The target is a ferritin-like domain-containing protein.

Target sequence: MADQNNARSERLLKWLQDAYAMEQEAETMMKAMASRIQNYPHLAARIAQHVQETQGQAASLRQCIEALGGSVPTAKGLFASMTAALHAAGTSLMEDEVVKSVGLSFGFENTEIATYRALVIAAERAAAPDIAAVCGQILQEEIAMARWLEDHQDGLVGAFLNRDETPGAQAKR

Starting minibinder sequence: SEEEKRVLRGLNRAIRLAERTIEKYKKTNPKKAKTAQMAKDILEKAKGHSVSIARAALRTMLIVLYILN

Predicted structure:
Amino acid sequence: MADQNNARSERLLKWLQDAYAMEQEAETMMKAMASRIQNYPHLAARIAQHVQETQGQAASLRQCIEALGGSVPTAKGLFASMTAALHAAGTSLMEDEVVKSVGLSFGFENTEIATYRALVIAAERAAAPDIAAVCGQILQEEIAMARWLEDHQDGLVGAFLNRDETPGAQAKR
Amino acid sequence: SEEEKRVLRGLNRAIRLAERTIEKYKKTNPKKAKTAQMAKDILEKAKGHSVSIARAALRTMLIVLYILN
């Protein structure tokens, strides 16, 4: 009984730490993307909203981790460097950057959905209902973002194609 | 741990890809070579971080290297 609870709490802690790192990664990617968007105002606004949501999610996860006796490592410098690398890559590359970024974002959101579904189950099994509630709330935010991207993809692709066909227009971002 | 070893192997493979990308563009596209150098430096630094952080850095820098190639 006590050994099972210790094992369950240890697995939960490890998966929460993985999710915390994943949220830092998500924030890094979205900030880099948001800084390059010039001609797609609805996308820029939704990404800015989701950056705020992601920052809140990371803070909530840190509290969950600390409640289990764990800690989050300081990695702000590394993630700042990652943002700079993503930004530099974006300036050199794809004629259809905005379209490809939406696809990557949608894939990432679905990975997050799967992660938080597993975390809810692990938290319930570890008898941590407060943590299960936090993960469930985050899960709903990620579902909403994935749905938004899916619902708006056709319009974003159309807007890109219209700009791409227009001499002198900036379609890439 | 086996997880740590797997992530380190991934980091080393990605570093080798970054090195090839630097060499590929060194003379023909210095901006891409500089960006690949940034990715290499980040991947090396990731070795000093937790497995969770290192995995995140690995995934993100593979995206950077994919974009460059």

All structures and binding effects described here were predicted by computation, and none was measured.

The first candidate carried T60→I in the binder's third helix, where the threonine had hydrogen-bonded to target E25 and rested against M82 and L86. The predicted effect was positive, and this design became the running best. Isoleucine gave up the hydrogen bond but stayed against all those residues and also reached target T28 and M29. A larger nonpolar side chain probably suited this methionine- and leucine-lined patch better than a hydroxyl did.

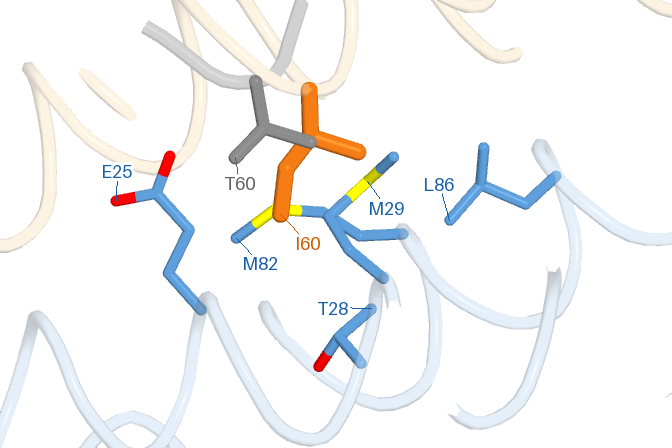
T60→I beside target E25, T28, M29, M82 and L86, with the old side chain gray, the new one orange and target residues blue. Here and below, any dashes link polar atoms that lie close in one sampled model; the description keeps to bonds found in a majority of the models.

T35→W changed a threonine in the binder's second helix that lay against target A88 and A89. The candidate ranked worse and was dropped. Tryptophan kept only A88, and binder I60 lost touch with target M29, although binder E3 gained a salt bridge to target K14. The large ring may have been hard to accommodate against these alanines.

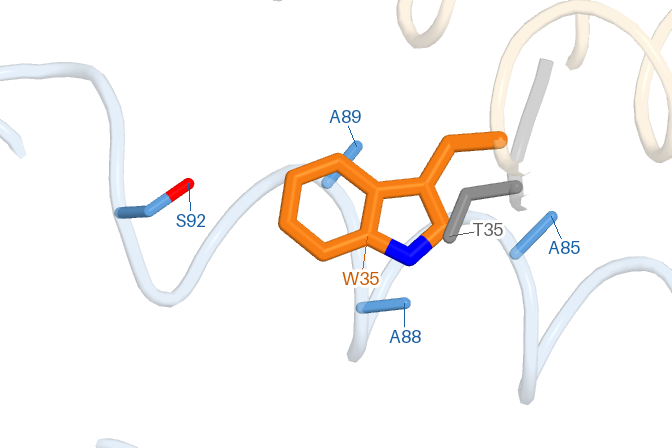
T35→W with target A85, A88, A89 and S92.

The next candidate combined I53→L and L68→M in the third helix. I53 had touched target P73 and A75, and L68 had touched target A89. The pair was inferior to the running best by the score. L53 kept P73 and traded A75 for A21 and F79, while M68 only grazed A89 and binder A56 lost target F79. Either altered shape could have loosened the fit.

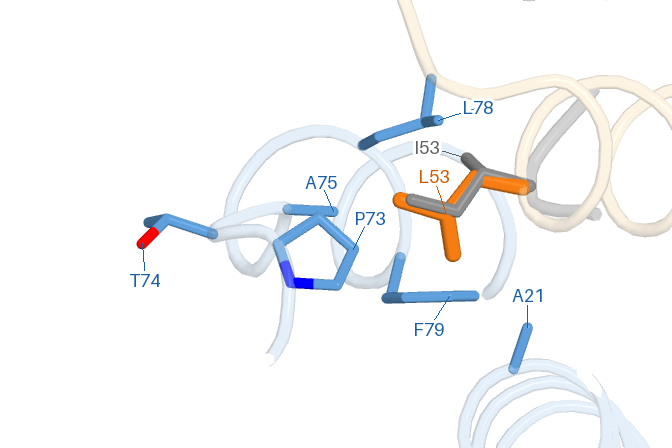
I53→L with target A21, P73, T74, A75, L78 and F79.

M61→L replaced a third-helix methionine that sat against target M82 and A85. The ranking was essentially unchanged, so methionine stayed. Leucine retained only M82, while binder I60 picked up target F79, perhaps offsetting the loss.

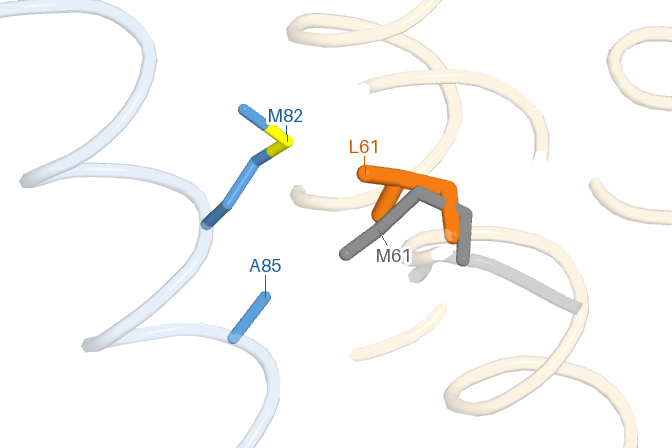
M61→L with target M82 and A85.

K32→I and I63→F were tried together. Binder K32, in the second helix, had no consistent target partner in the running best, and I63, in the third, touched target M29. This candidate was superior by the score, and both mutations were carried forward. I32 found no lasting contact either, but F63 extended from M29 to target L86 and L104, and binder R59 settled against target E25. An aromatic ring spanning these hydrophobic residues was the likelier cause, though neither mutation was tested alone.

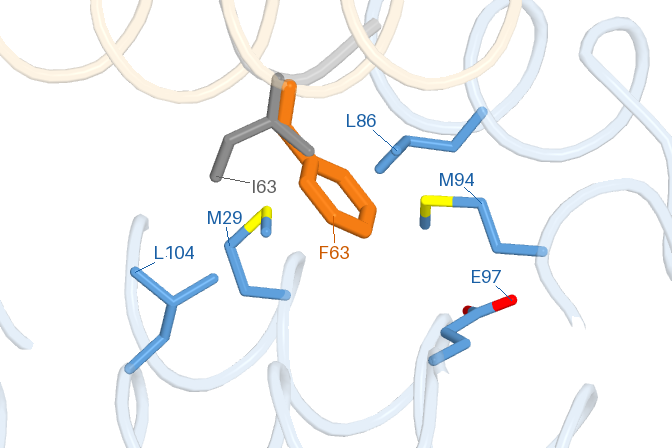
I63→F with target M29, L86, M94, E97 and L104.

M61→L was then tried on the new running best, whose methionine still touched target M82 and A85. The predicted effect was neutral, and the mutation was left behind. As before, leucine lost A85 and binder I60 gained target F79.

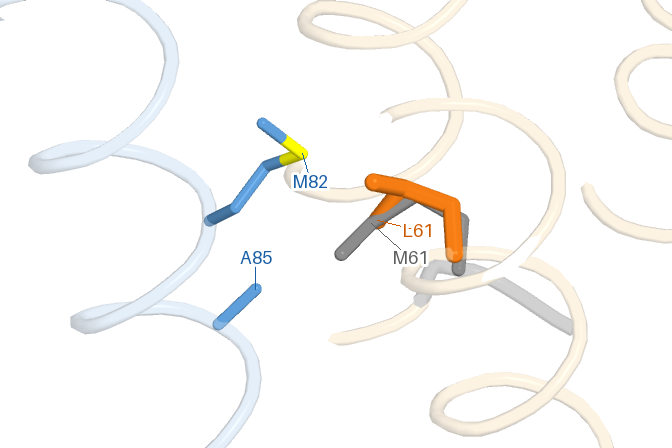
M61→L beside target M82 and A85.

M61→V put a shorter, branched residue in place of that same methionine, next to target M82 and A85. This candidate ranked about level with the running best and was not kept. Valine made no persistent target contact, and binder I60 again reached target F79. Position 61 evidently touched the target without contributing much that was irreplaceable.

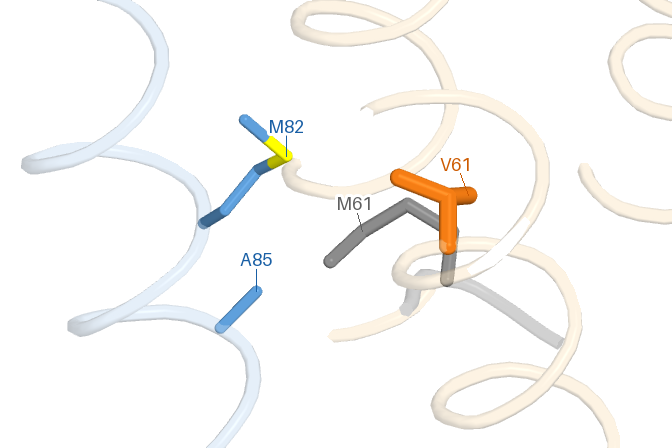
M61→V with target M82 and A85.

In the loop before the binder's third helix, H49→Y replaced a histidine that leaned on target A75 and L78. The ranking hardly moved, and histidine remained. Tyrosine touched the same residues, suggesting that either flat ring could cover this spot.

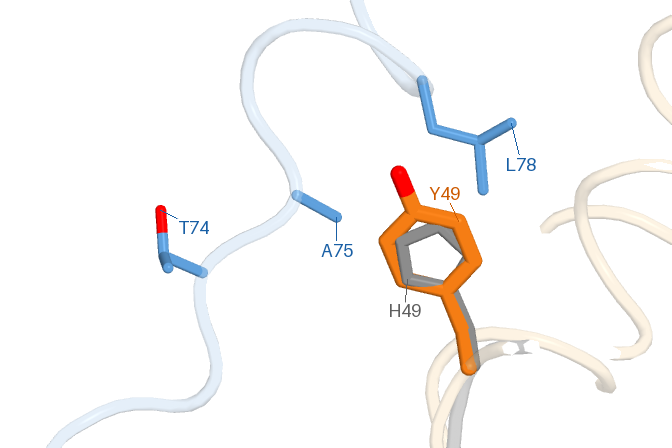
H49→Y with target T74, A75 and L78.

K45→E reversed the charge of a second-helix residue that only brushed target L78. The predicted effect was negligible, so lysine stayed. Glutamate lay more fully against L78, but leucine offers no charge to pair with, which may explain the indifference.

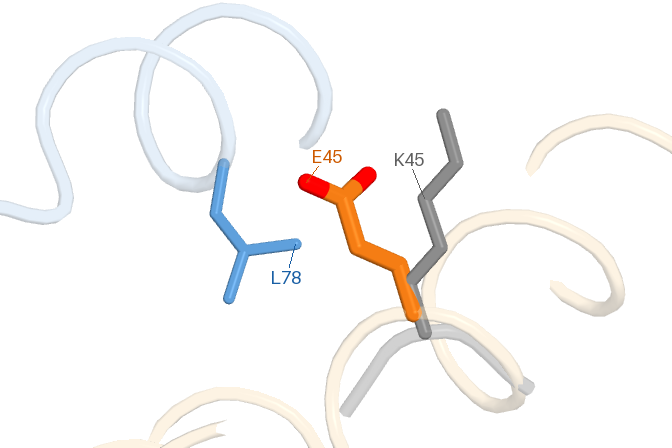
K45→E with target L78.

Another candidate joined K45→E and H49→Y, altering both the lysine at the edge of target L78 and the histidine on A75 and L78. It tied, roughly, with the running best and was set aside. Each new residue made the same contacts as it had alone, and combining them revealed no hidden benefit.

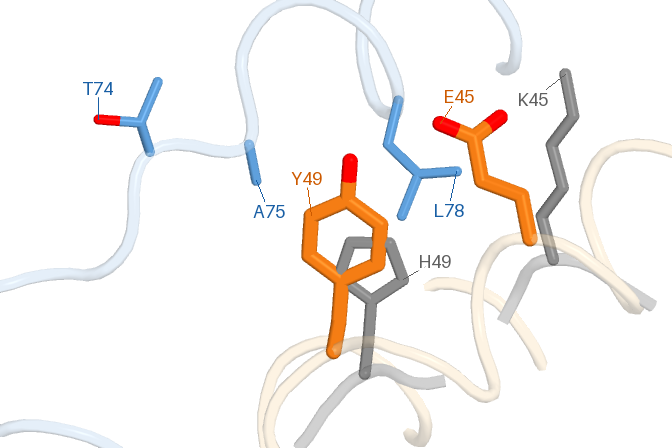
H49→Y and K45→E with target T74, A75 and L78.

S50→P changed a binder loop serine that had no regular contact with the target. The candidate ranked better and became the running best. Proline settled against target P73, although binder S52 lost its hydrogen bond to target D18. The new nonpolar contact may have helped, and proline's restricted backbone may also have steadied the loop leading into the third helix.

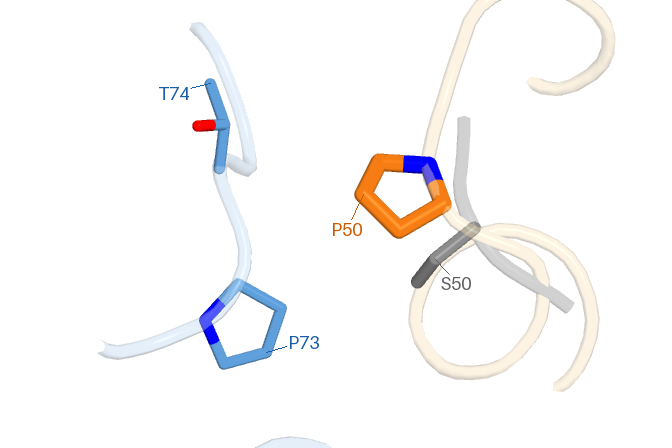
S50→P with target P73 and T74.

F63→L and I67→V shrank two third-helix side chains. F63 had covered target M29, L86 and L104, and I67 had touched target A89. The predicted effect was negative, and neither was adopted. L63 reached only M29, whereas V67 kept A89 and added L93. Binder I42, I53 and R59 also lost contacts with target L78, A21 and E25, respectively. The result fitted the idea that the ring's reach mattered, though V67 could have shared responsibility.

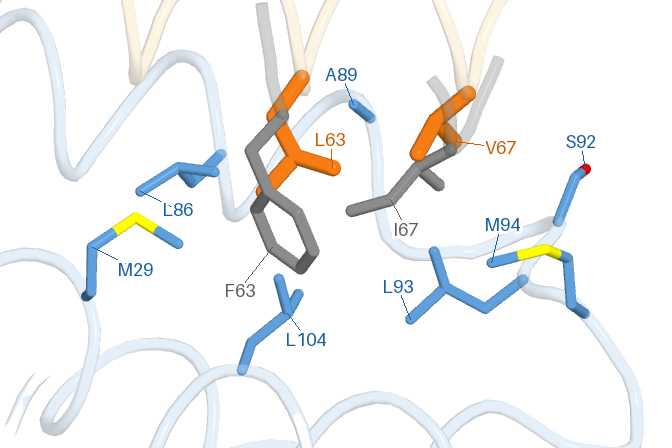
I67→V and F63→L with target M29, L86, A89, S92, L93, M94 and L104.

P50→A was paired with I60→R. The proline had rested on target P73, and the isoleucine among target E25, T28, M29, M82 and L86. This candidate ranked far worse and was discarded. A50 scarcely reached P73. R60 formed a salt bridge with E25 but lost T28 and L86, and binder F63 and V64 came away from target M29 and A85. Placing a charge in a largely hydrophobic patch was probably costly despite the salt bridge, although the loss of proline could also have contributed.

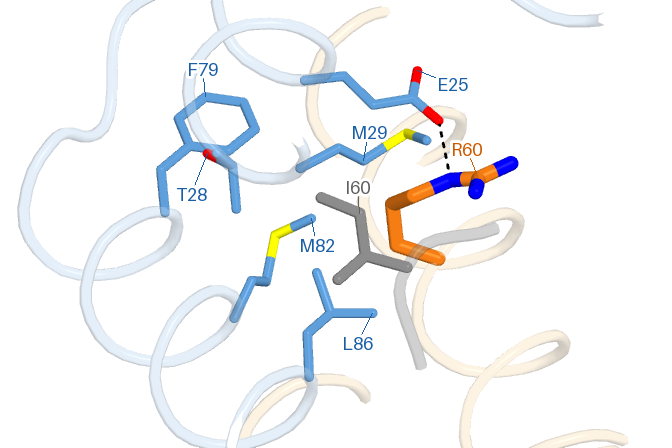
I60→R with target E25, T28, M29, F79, M82 and L86.

T35→V exchanged the binder threonine on target A88 and A89 for a nonpolar residue of similar shape. The two designs were about equal by the score, and threonine was retained. Valine preserved both contacts, while binder Y66 lost target M94. Taken with the tryptophan result, this suggested that size mattered more here than the hydroxyl did.

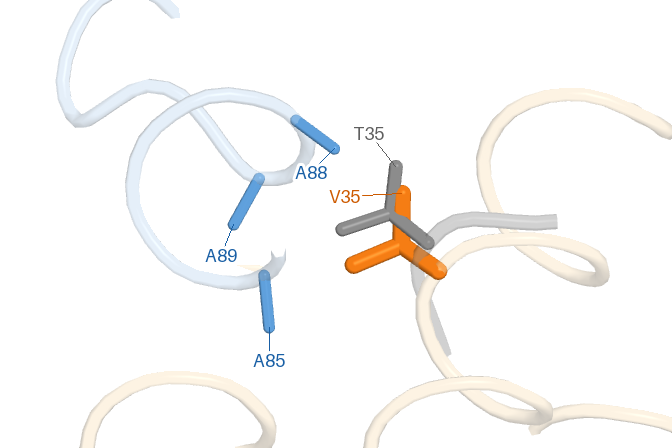
T35→V with target A85, A88 and A89.

I60→T restored the starting residue in place of the isoleucine that touched target E25, T28, M29, M82 and L86. The predicted effect was strongly negative, so isoleucine stayed. The binder shifted on the target, with T60 keeping M82 and L86 and hydrogen-bonding to target T111. Binder I42, H49 and P50 lost their hold on target L78, A75 and P73, respectively. Isoleucine thus appeared to help position the whole binder.

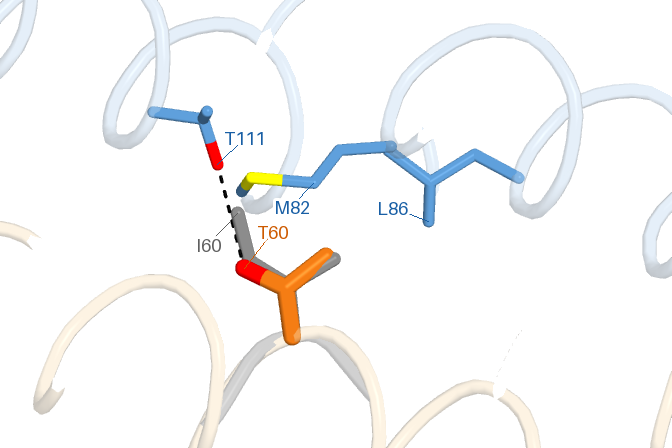
I60→T with target M82, L86 and T111, the old binder laid onto the new pose.

I53→G removed the binder side chain nestled among target A21, P73, A75 and F79. The candidate was far inferior by the score and went no further. Glycine lost all these contacts and merely skimmed target L78, while binder I42 and Y66 lost target L78 and M94. The mutation probably left a hydrophobic hollow unfilled, and glycine's flexibility may also have weakened the helix.

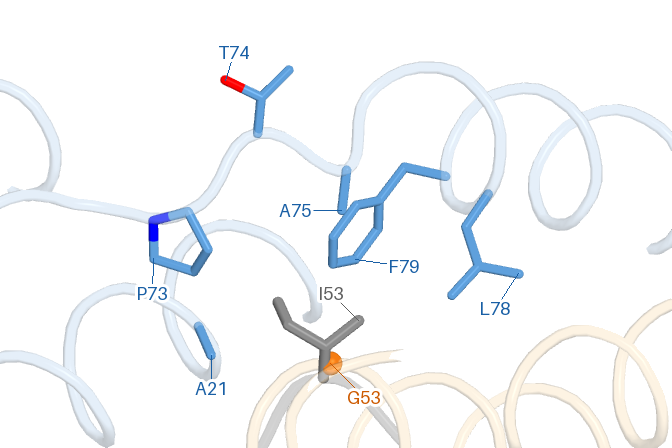
I53→G with target A21, P73, T74, A75, L78 and F79.

R59→I replaced a third-helix arginine that lay along target E25 and formed a salt bridge with it. This design ranked much worse than the running best, which kept its arginine. Isoleucine still touched E25 but could not pair with its charge, and binder Y66 lost target M94 and K100. Nonpolar contact was apparently a poor substitute for the salt bridge.

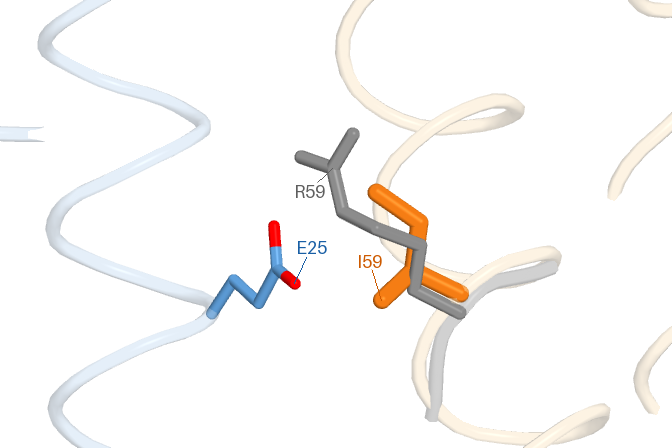
R59→I with target E25.

I60→T was also combined with L68→Y. Binder I60 had sat among target E25, T28, M29, M82 and L86, and L68 against target A89. The predicted effect was heavily negative, and the pair was rejected. The binder again shifted, with T60 touching target L86 and hydrogen-bonding to T111. Y68 kept A89 and hydrogen-bonded to target S92, but binder I42, H49 and P50 lost the same contacts as with I60→T alone. That resemblance pointed to threonine as the main cause, with tyrosine unable to compensate.

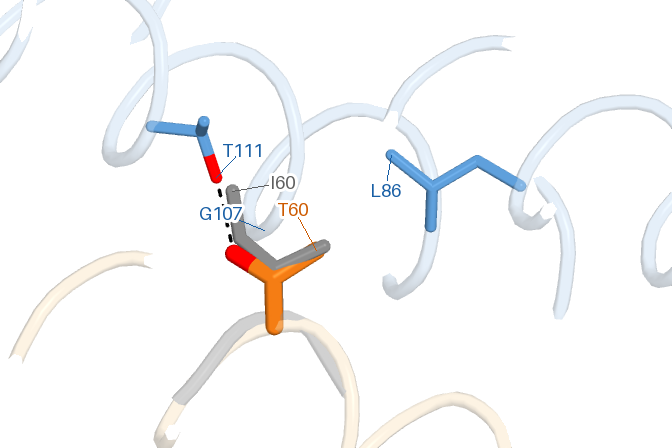
I60→T with target L86, G107 and T111, the old binder laid onto the new pose.

The best design overall carried K32→I, S50→P, T60→I and I63→F. It ranked far better than the starting design, and its interface was predicted with confidence.

Final sequence: SEEEKRVLRGLNRAIRLAERTIEKYKKTNPKIAKTAQMAKDILEKAKGHPVSIARAALRIMLFVLYILN

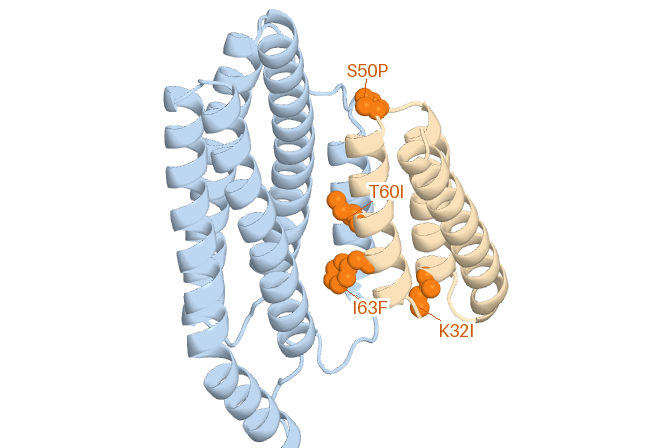
The whole final complex, with the target pale blue, the binder pale orange and side chains that differ from the start shown as orange spheres.

For this target, the predictions favor a binder whose third helix supplies well-fitted hydrophobic side chains beside a positive charge. The clearest preferences are isoleucine at binder position 60 against target M29, M82 and L86, isoleucine at 53 among target A21, P73, A75 and F79, and arginine at 59 to pair with target E25. Proline at binder position 50 is favored next to target P73. So, less certainly, is phenylalanine at 63 across target M29, L86 and L104, since it was only ever changed alongside another residue.

Binder position 35 appears to need a compact side chain against target A88 and A89, while 45, 49 and 61 tolerated the replacements tried. The predictions argue against tryptophan at 35, glycine at 53, losing the charge at 59, and threonine or probably arginine at 60, where new polar contacts did not make up for lost hydrophobic fit.